The target was the T5orf172 domain-containing protein from Devosia enhydra.

Target sequence: MCRRNWHSTTTLGQTSDPSGYVYVITHPHFPGWVKVGQTNDPRRRLSSYNTGDPDRGYHLYVAAPTLGRRHAEWLAHKTLRRLGYAKKGEWFDAPPAKAESVVRRAAAQADEEFDPRS

Starting nanobody, numbered sequentially along the chain: EVQLVESGGGLVQPGGSLRLSCAASGRTSKITIMGWFRQAPGKGRELVASIDVDDGDTYYPDSVEGRFTISRDNAKRMVYLQMNSLRAEDTAVYYCAAIEGPSVNLEYDYWGQGTQVTVSS

Predicted starting complex, target first:
């Protein structure tokens, strides 16, 4: 019974479904900064961030759907860095509207590069 | 303009290893991301590895993570794909591709002609 591995998608209770969202999160305590991430559930991810915040100040600015959420996040991070925005962890000193433009384009590119499922 | 040439493809047994090379020539100073794609007969083309040529950061889809490694040698203008633990489903033509930056368009502007990898017993 050795069917469980990181490349096995469904047989023993693991999922590797790459679809989901790439998102932009803001917080009023970090003006001028955005957090760019990926998730299969934006509302749950936002709730998880706010669990650790007494002010519950995290705000989901945008969540762009994509067939390849991990790749879209990777592309978005690289694009923001090349546009000159500083990075601290997953936070970028970018305007939210610019980050939105970047994550939507990254989501679209990941869709174009994803092998269609039969 | 940039030219990409892949090499290193061949026939290998399941569980074996193979290393692909991609030589970049021409005006490569604006290349920001390079990737390896593969296309099996009758299937769409899919990404199997990407690398940021400036900081060396990499991305892999789940299907190859842990088995494939992309790397670069910027001085030689080379990108490599080390493929380990090969399986029959890895059989495909493998392409090297590059994104010219800085661009929010994220298009792969340049493509090689491909190298065949066949995994068969």
């Amino acid at each position: 019974m050795c069917r469980r591995n990181w490349h096995s998608t469904t047989t023993l209770g693991q999922t590797s479904d790459p679809s989901g969202y790439v998102y932009v999160i803001t917080h009023p305590h970090f003006p001028g900064w955005v957090k760019v991430g990926q998730t299969n559930d934006p509302r749950r991810r936002l709730s998880s961030y706010n669990t650790g915040d007494p002010d519950r100040g995290y705000h989901l600015y945008v969540a762009a759907p994509t067939l390849g959420r991990r790749h879209a996040e990777w592309l978005a991070h690289k694009t923001l860095r090349r546009l000159g925005y500083a990075k601290k962890g997953e936070w970028f000193d970018a305007p939210p509207a610019k980050a939105e433009s970047v994550v939507r384009r990254a989501a679209a590119q990941a869709d174009e590069e994803f092998d269609p499922r039969s | 303009e940039v030219q990409l040439v892949e090499s290193g493809g061949g026939l290998v047994q399941p569980g074996g290893s193979l290393r692909l090379s991609c030589a970049a020539s021409g005006r490569t100073s604006k290349i920001t991301i390079m990737g390896w794609f593969r296309q099996a007969p009758g299937k769409g083309r899919e990404l199997v590895a990407s690398i940021d040529v400036d900081d060396g950061d990499t991305y892999y889809p789940d299907s190859v993570e842990g088995r494939f490694t992309i790397s670069r040698d910027n001085a030689k203008r080379m990108v490599y794909l080390q493929m380990n633990s090969l399986r029959a489903e890895d059989t495909a033509v493998y392409y090297c591709a590059a994104i010219e930056g800085p661009s929010v368009n994220l298009e792969y502007d340049y493509w090689g002609q491909g190298t065949q990898v066949t995994v068969s017993s």

All structures and binding effects described here were computed, not measured, and would need confirming by experiment.

## Candidate 1: Y59K

When Y59K was introduced into the starting design, the first incumbent, predicted binding was weakened. In the binder's CDR2, Y59 had rested against target residues R70, H71 and W74, whereas the lysine variant could not be placed reliably. Lysine removed an aromatic face and brought a positive charge toward R70, either of which could have contributed. Y59 was kept.

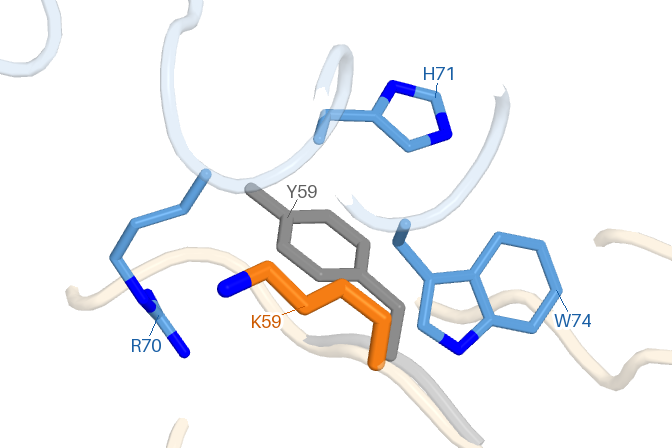
Y59K laid onto the earlier design's pose, with the old side chain gray, the new one orange and target residues R70, H71 and W74 blue. The close-ups each come from a single predicted structure, whose polar contacts are dashed; the description keeps to bonds found in a majority of the models.

## Candidate 2: D54T

For the binder in complex with the target, D54T was predicted to reduce affinity. D54, in CDR2, had formed a salt bridge with the target's R82. Threonine cannot supply that negative charge, which may explain why the variant found no dependable binding position. The swap was dropped.

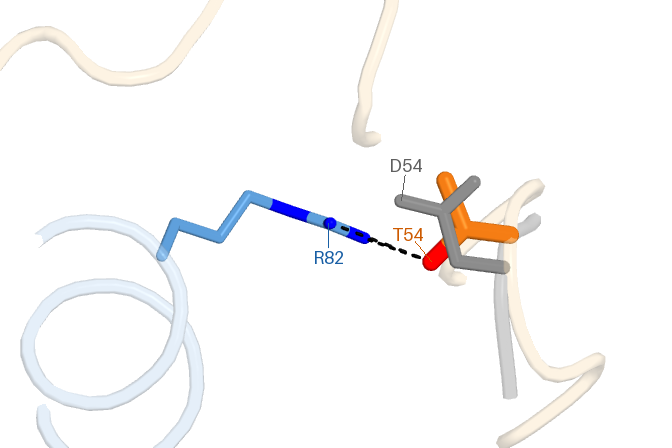
D54T beside target residue R82.

## Candidate 3: N105D

Carrying N105D, the binder was expected to bind about as before. Its CDR3 asparagine had only grazed the target's R105 and Q109. The aspartate made a backbone hydrogen bond to R105 but no salt bridge, while binder Y60 lost its backbone hydrogen bond to target R70. The added charge apparently brought little, and the incumbent stayed.

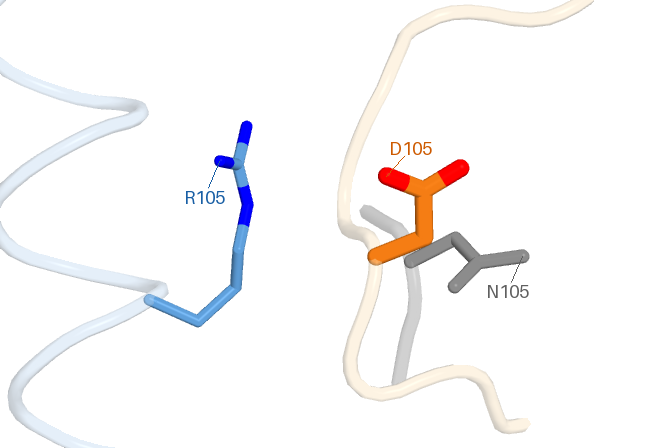
The binder's N105D swap beside the target's R105.

## Candidate 4: L106E

Computed against the incumbent, L106E came out negative for binding. This CDR3 leucine had nestled among the target's helical residues L75, R105, A106 and Q109, and with glutamate the complex became uncertain. Burying a carboxylate against leucine, alanine and the hydrocarbon stems of polar side chains probably cost too much in lost hydration. L106 remained.

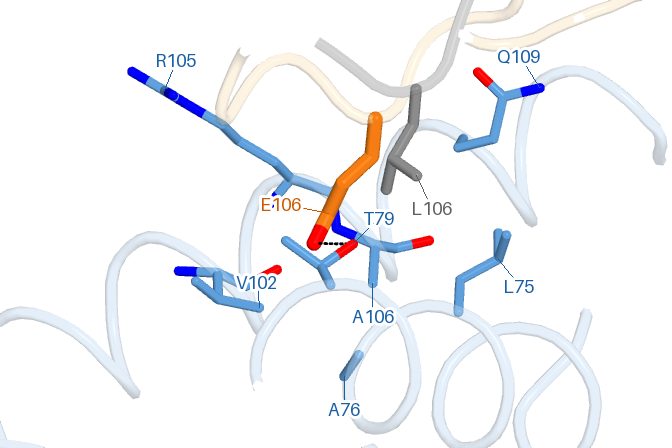
L106E among target residues including L75, T79, R105, A106 and Q109.

## Candidate 5: D54Q

Introducing D54Q into the incumbent weakened modelled binding. The aspartate had paired with target R82, but the glutamine variant yielded no trustworthy arrangement and was set aside. Both a short and a longer neutral polar residue had now fared worse here, suggesting that the charge itself mattered.

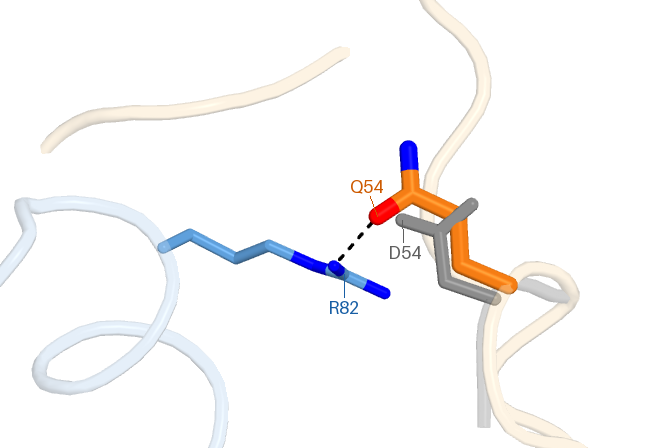
D54Q beside target residue R82.

## Candidate 6: Y108R

In the modelled complex, Y108R was roughly affinity-neutral. Y108, in CDR3, had leaned on target E113, whereas arginine found no lasting partner and the binder shifted. Binder S50, I99 and D109 picked up contacts, the first with target H71 and the others with Q109. Meanwhile binder Y60 and E65 let go of target R70, and L106 left target A106. Gains and losses seemed to cancel, and the swap was not adopted.

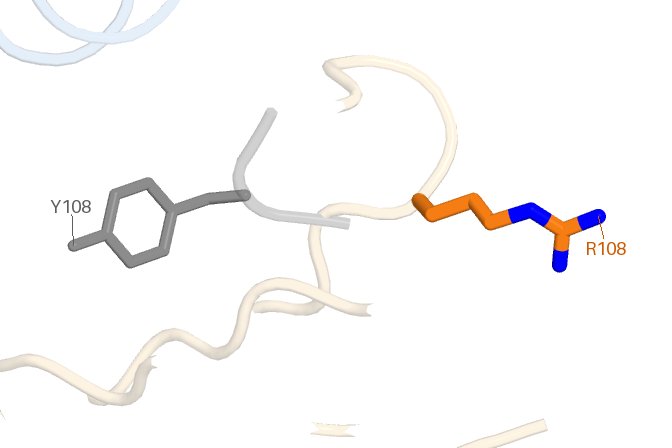
Y108R, with the old binder laid onto the new pose.

## Candidate 7: T32Y

With T32Y, the binder was predicted to bind far more readily. In CDR1, T32 had lain against target R82 and made a backbone hydrogen bond to it. Tyrosine still touched R82 but also reached target T79, adding packing and a hydrogen bond, while binder S29 and K30 gained backbone hydrogen bonds to R82.

Farther away, binder L47 met target E113, and the binder-to-target links D52–R82, Y60–R70 and L106–Q109 disappeared. The longer aromatic side chain plausibly anchored CDR1 to the helix well enough to outweigh those losses. This candidate became the incumbent.

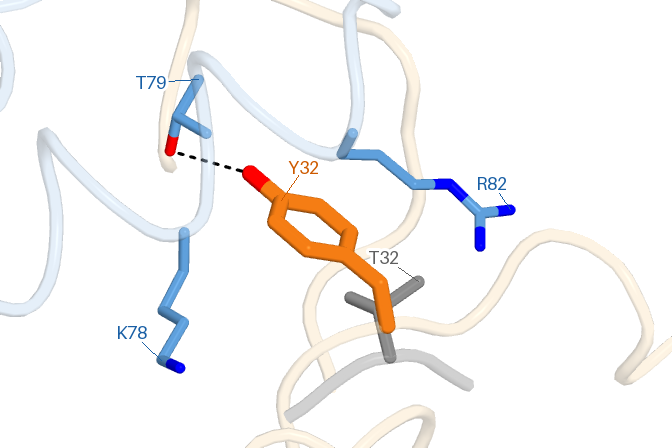
T32Y with target residues K78, T79 and R82.

## Candidate 8: D57T

Set against the new incumbent, D57T gave a strongly negative computed outcome. D57, in CDR2, had hydrogen-bonded to target W74 while lying against K78 and forming a salt bridge with it. The threonine variant had no credible docking geometry. A carboxylate can serve an indole NH and a lysine together, which a neutral hydroxyl probably could not match. D57 stayed.

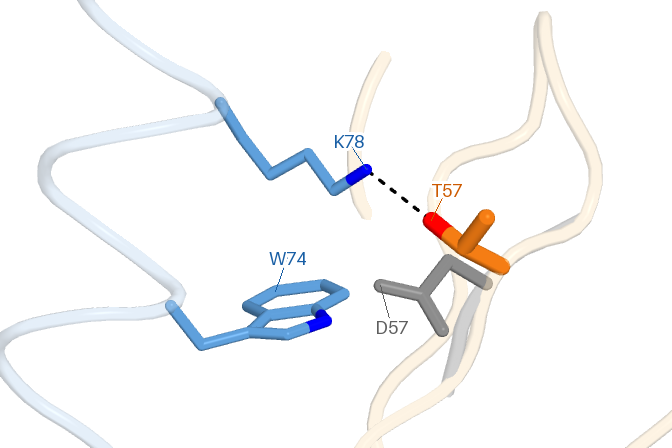
D57T with target residues W74 and K78.

## Candidate 9: S29Y

When S29Y was introduced, predicted binding weakened. S29, in CDR1, had made a backbone hydrogen bond to target R82, but tyrosine held no consistent contact. Binder K30 and N105 also lost backbone hydrogen bonds, to target R82 and R105 respectively. A bulky side chain may have disturbed the loop shape on which backbone bonding depended. The serine was retained.

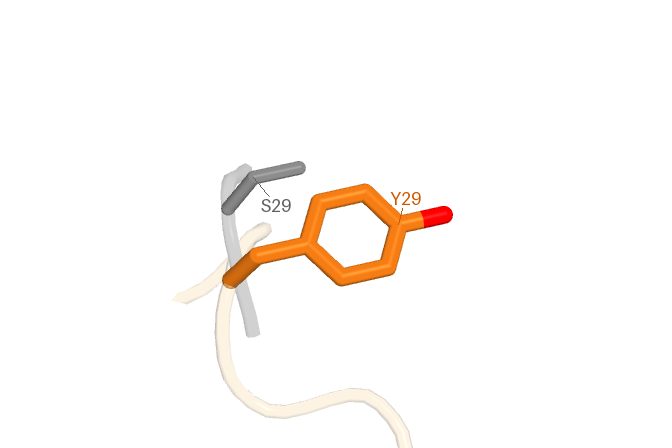
Close-up of S29Y in the binder.

## Candidate 10: Y59W

For the bound nanobody, Y59W was predicted to enhance affinity. Where tyrosine had covered target R70, H71 and W74, tryptophan covered H71, W74 and F114. Binder L106 gained contact with target L75, although binder D62 lost its salt bridge to R70. The broader ring appeared to suit this aromatic patch, and the swap joined T32Y in the incumbent.

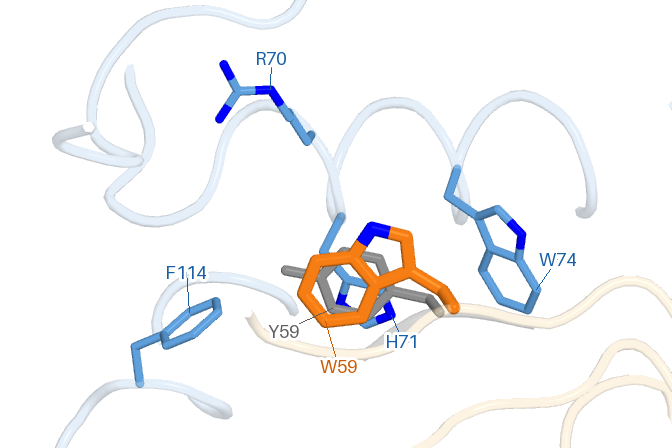
Y59W with target residues R70, H71, W74 and F114.

## Candidate 11: I31L

Bearing I31L, the binder was expected to bind less readily. Either residue at this CDR1 position only brushed target R82, but other contacts changed. Binder S29 lost its backbone hydrogen bond to R82, and Y32 and L106 no longer packed against target T79, though L106 regained target Q109. Isoleucine's branching near the backbone may have helped shape the loop, and I31 was kept.

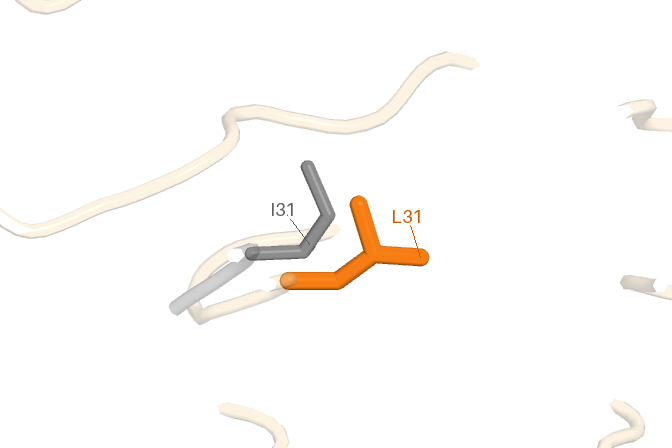
Close-up of I31L in the binder.

## Candidate 12: W59L

Compared with the incumbent, W59L was computed to be unfavorable for binding. Leucine touched target R70, H71 and W74 but fell short of F114, which tryptophan had reached. The return of the salt bridge from binder D62 to R70 did not compensate. Together with the lysine and tyrosine results, this pointed to a preference for a large aromatic surface. W59 remained.

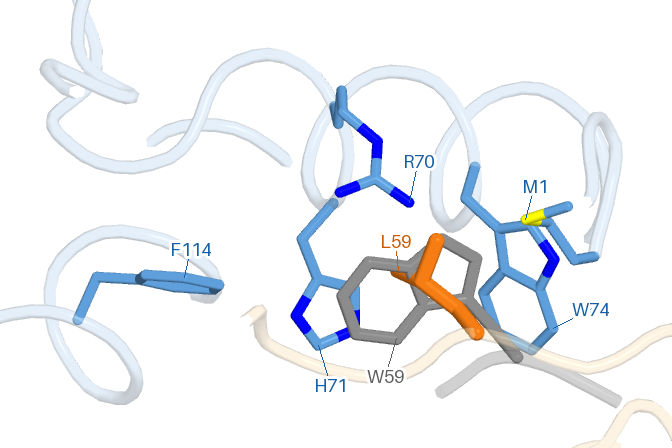
W59L with target residues including R70, H71, W74 and F114.

## Candidate 13: E107R

When E107R was introduced, predicted binding improved greatly. E107, in CDR3, had formed a salt bridge with target R105, whereas arginine merely skimmed target Q109 and E112. Elsewhere, binder R45 and Y108 gained backbone hydrogen bonds to target S118 and Q109 respectively, and W59 settled against target R70. Binder N105 lost its backbone hydrogen bond to R105.

The arginine's own contacts did not explain so large a gain. Its charge may have complemented the target's acidic E112 and E113, or the loop may have seated differently. The swap was carried forward.

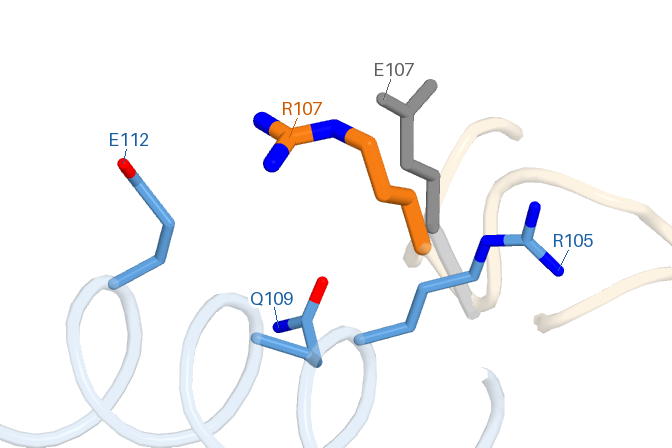
E107R with target residues R105, Q109 and E112.

## Candidate 14: I51L

In the complex, I51L was predicted to be about neutral for affinity. Both isoleucine and leucine at this CDR2 position lay at the fringe of target W74, and the only new contact was between binder I33 and target K78. This peripheral site seemed to tolerate a conservative swap, and the incumbent stood.

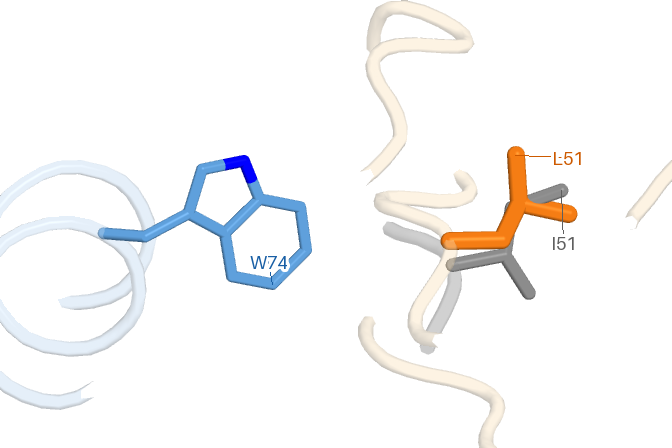
I51L beside target residue W74.

## Candidate 15: I31N

With I31N, the modelled binder bound far less readily. Asparagine, like isoleucine, scarcely met target R82. Yet binder S29 and K30 both lost their backbone hydrogen bonds to R82, and Y32 lost its packing against target T79. Binder I33 gained contact with target K78. The resemblance to I31L suggested that I31 supported CDR1, a role that a polar residue filled even less well than leucine. The swap was discarded.

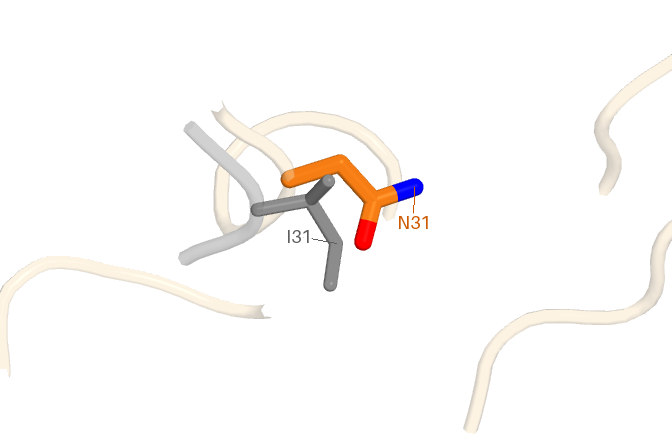
Close-up of I31N in the binder.

## Candidate 16: V104P

Computed against the incumbent, V104P was essentially flat for binding. V104, in CDR3, had rested on target R105 and made a backbone hydrogen bond to it. Proline lay against target T79 and L83 instead, apparently exchanging one foothold for another of similar worth. The valine stayed.

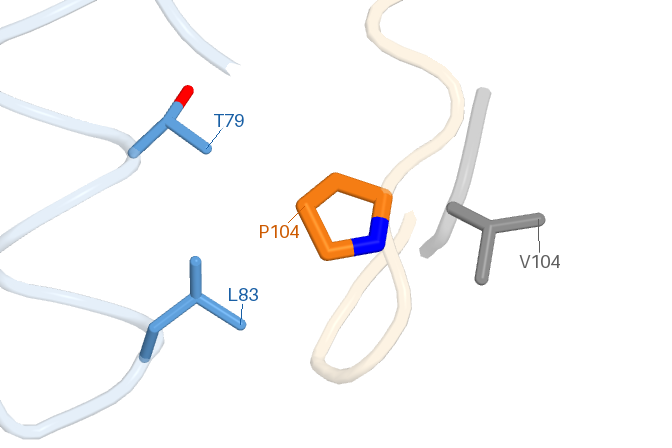
V104P with target residues T79 and L83, the old binder laid onto the new pose.

## The resulting design

The best design overall carried T32Y+Y59W+E107R. It was predicted to bind far better than the starting nanobody, and its interface was modelled with confidence.

Final sequence: EVQLVESGGGLVQPGGSLRLSCAASGRTSKIYIMGWFRQAPGKGRELVASIDVDDGDTWYPDSVEGRFTISRDNAKRMVYLQMNSLRAEDTAVYYCAAIEGPSVNLRYDYWGQGTQVTVSS

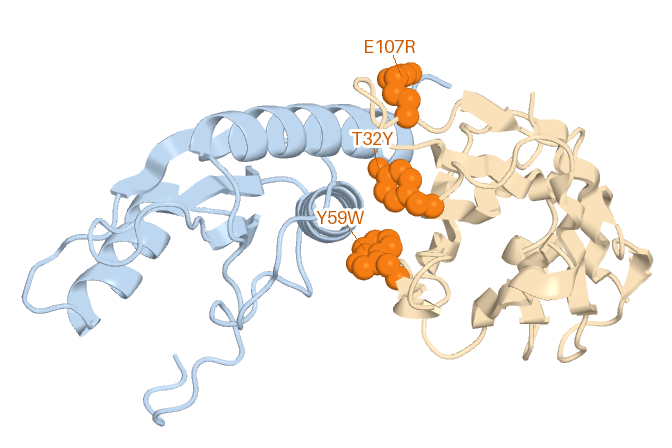
The whole final complex, with the target pale blue, the binder pale orange and the side chains changed by T32Y+Y59W+E107R as orange spheres.

## What the target wanted

On this largely helical surface, the predictions favored aromatic residues at two binder positions: tyrosine at 32, reaching target T79 and R82, and tryptophan at 59, spanning target R70, H71, W74 and F114. They also favored an acidic CDR2, with D54 facing target R82 and D57 engaging W74 and K78. Binder D52 and D55 paired with K78 too, but were never varied.

In CDR3, the predictions preferred hydrophobic leucine to glutamate at 106, against target L75, T79 and A106. At 107 they preferred arginine to glutamate, even at the cost of a salt bridge. In CDR1 they favored a small serine at 29 and isoleucine at 31, probably to keep the backbone presented to target R82. The swaps tried at binder positions 51, 104, 105 and 108 made little difference.

The changes to avoid, by these predictions, were neutralizing D54 or D57, putting an acid at 106, giving up the aromatic ring at 59, adding bulk at 29 and replacing I31, however little it touched the target.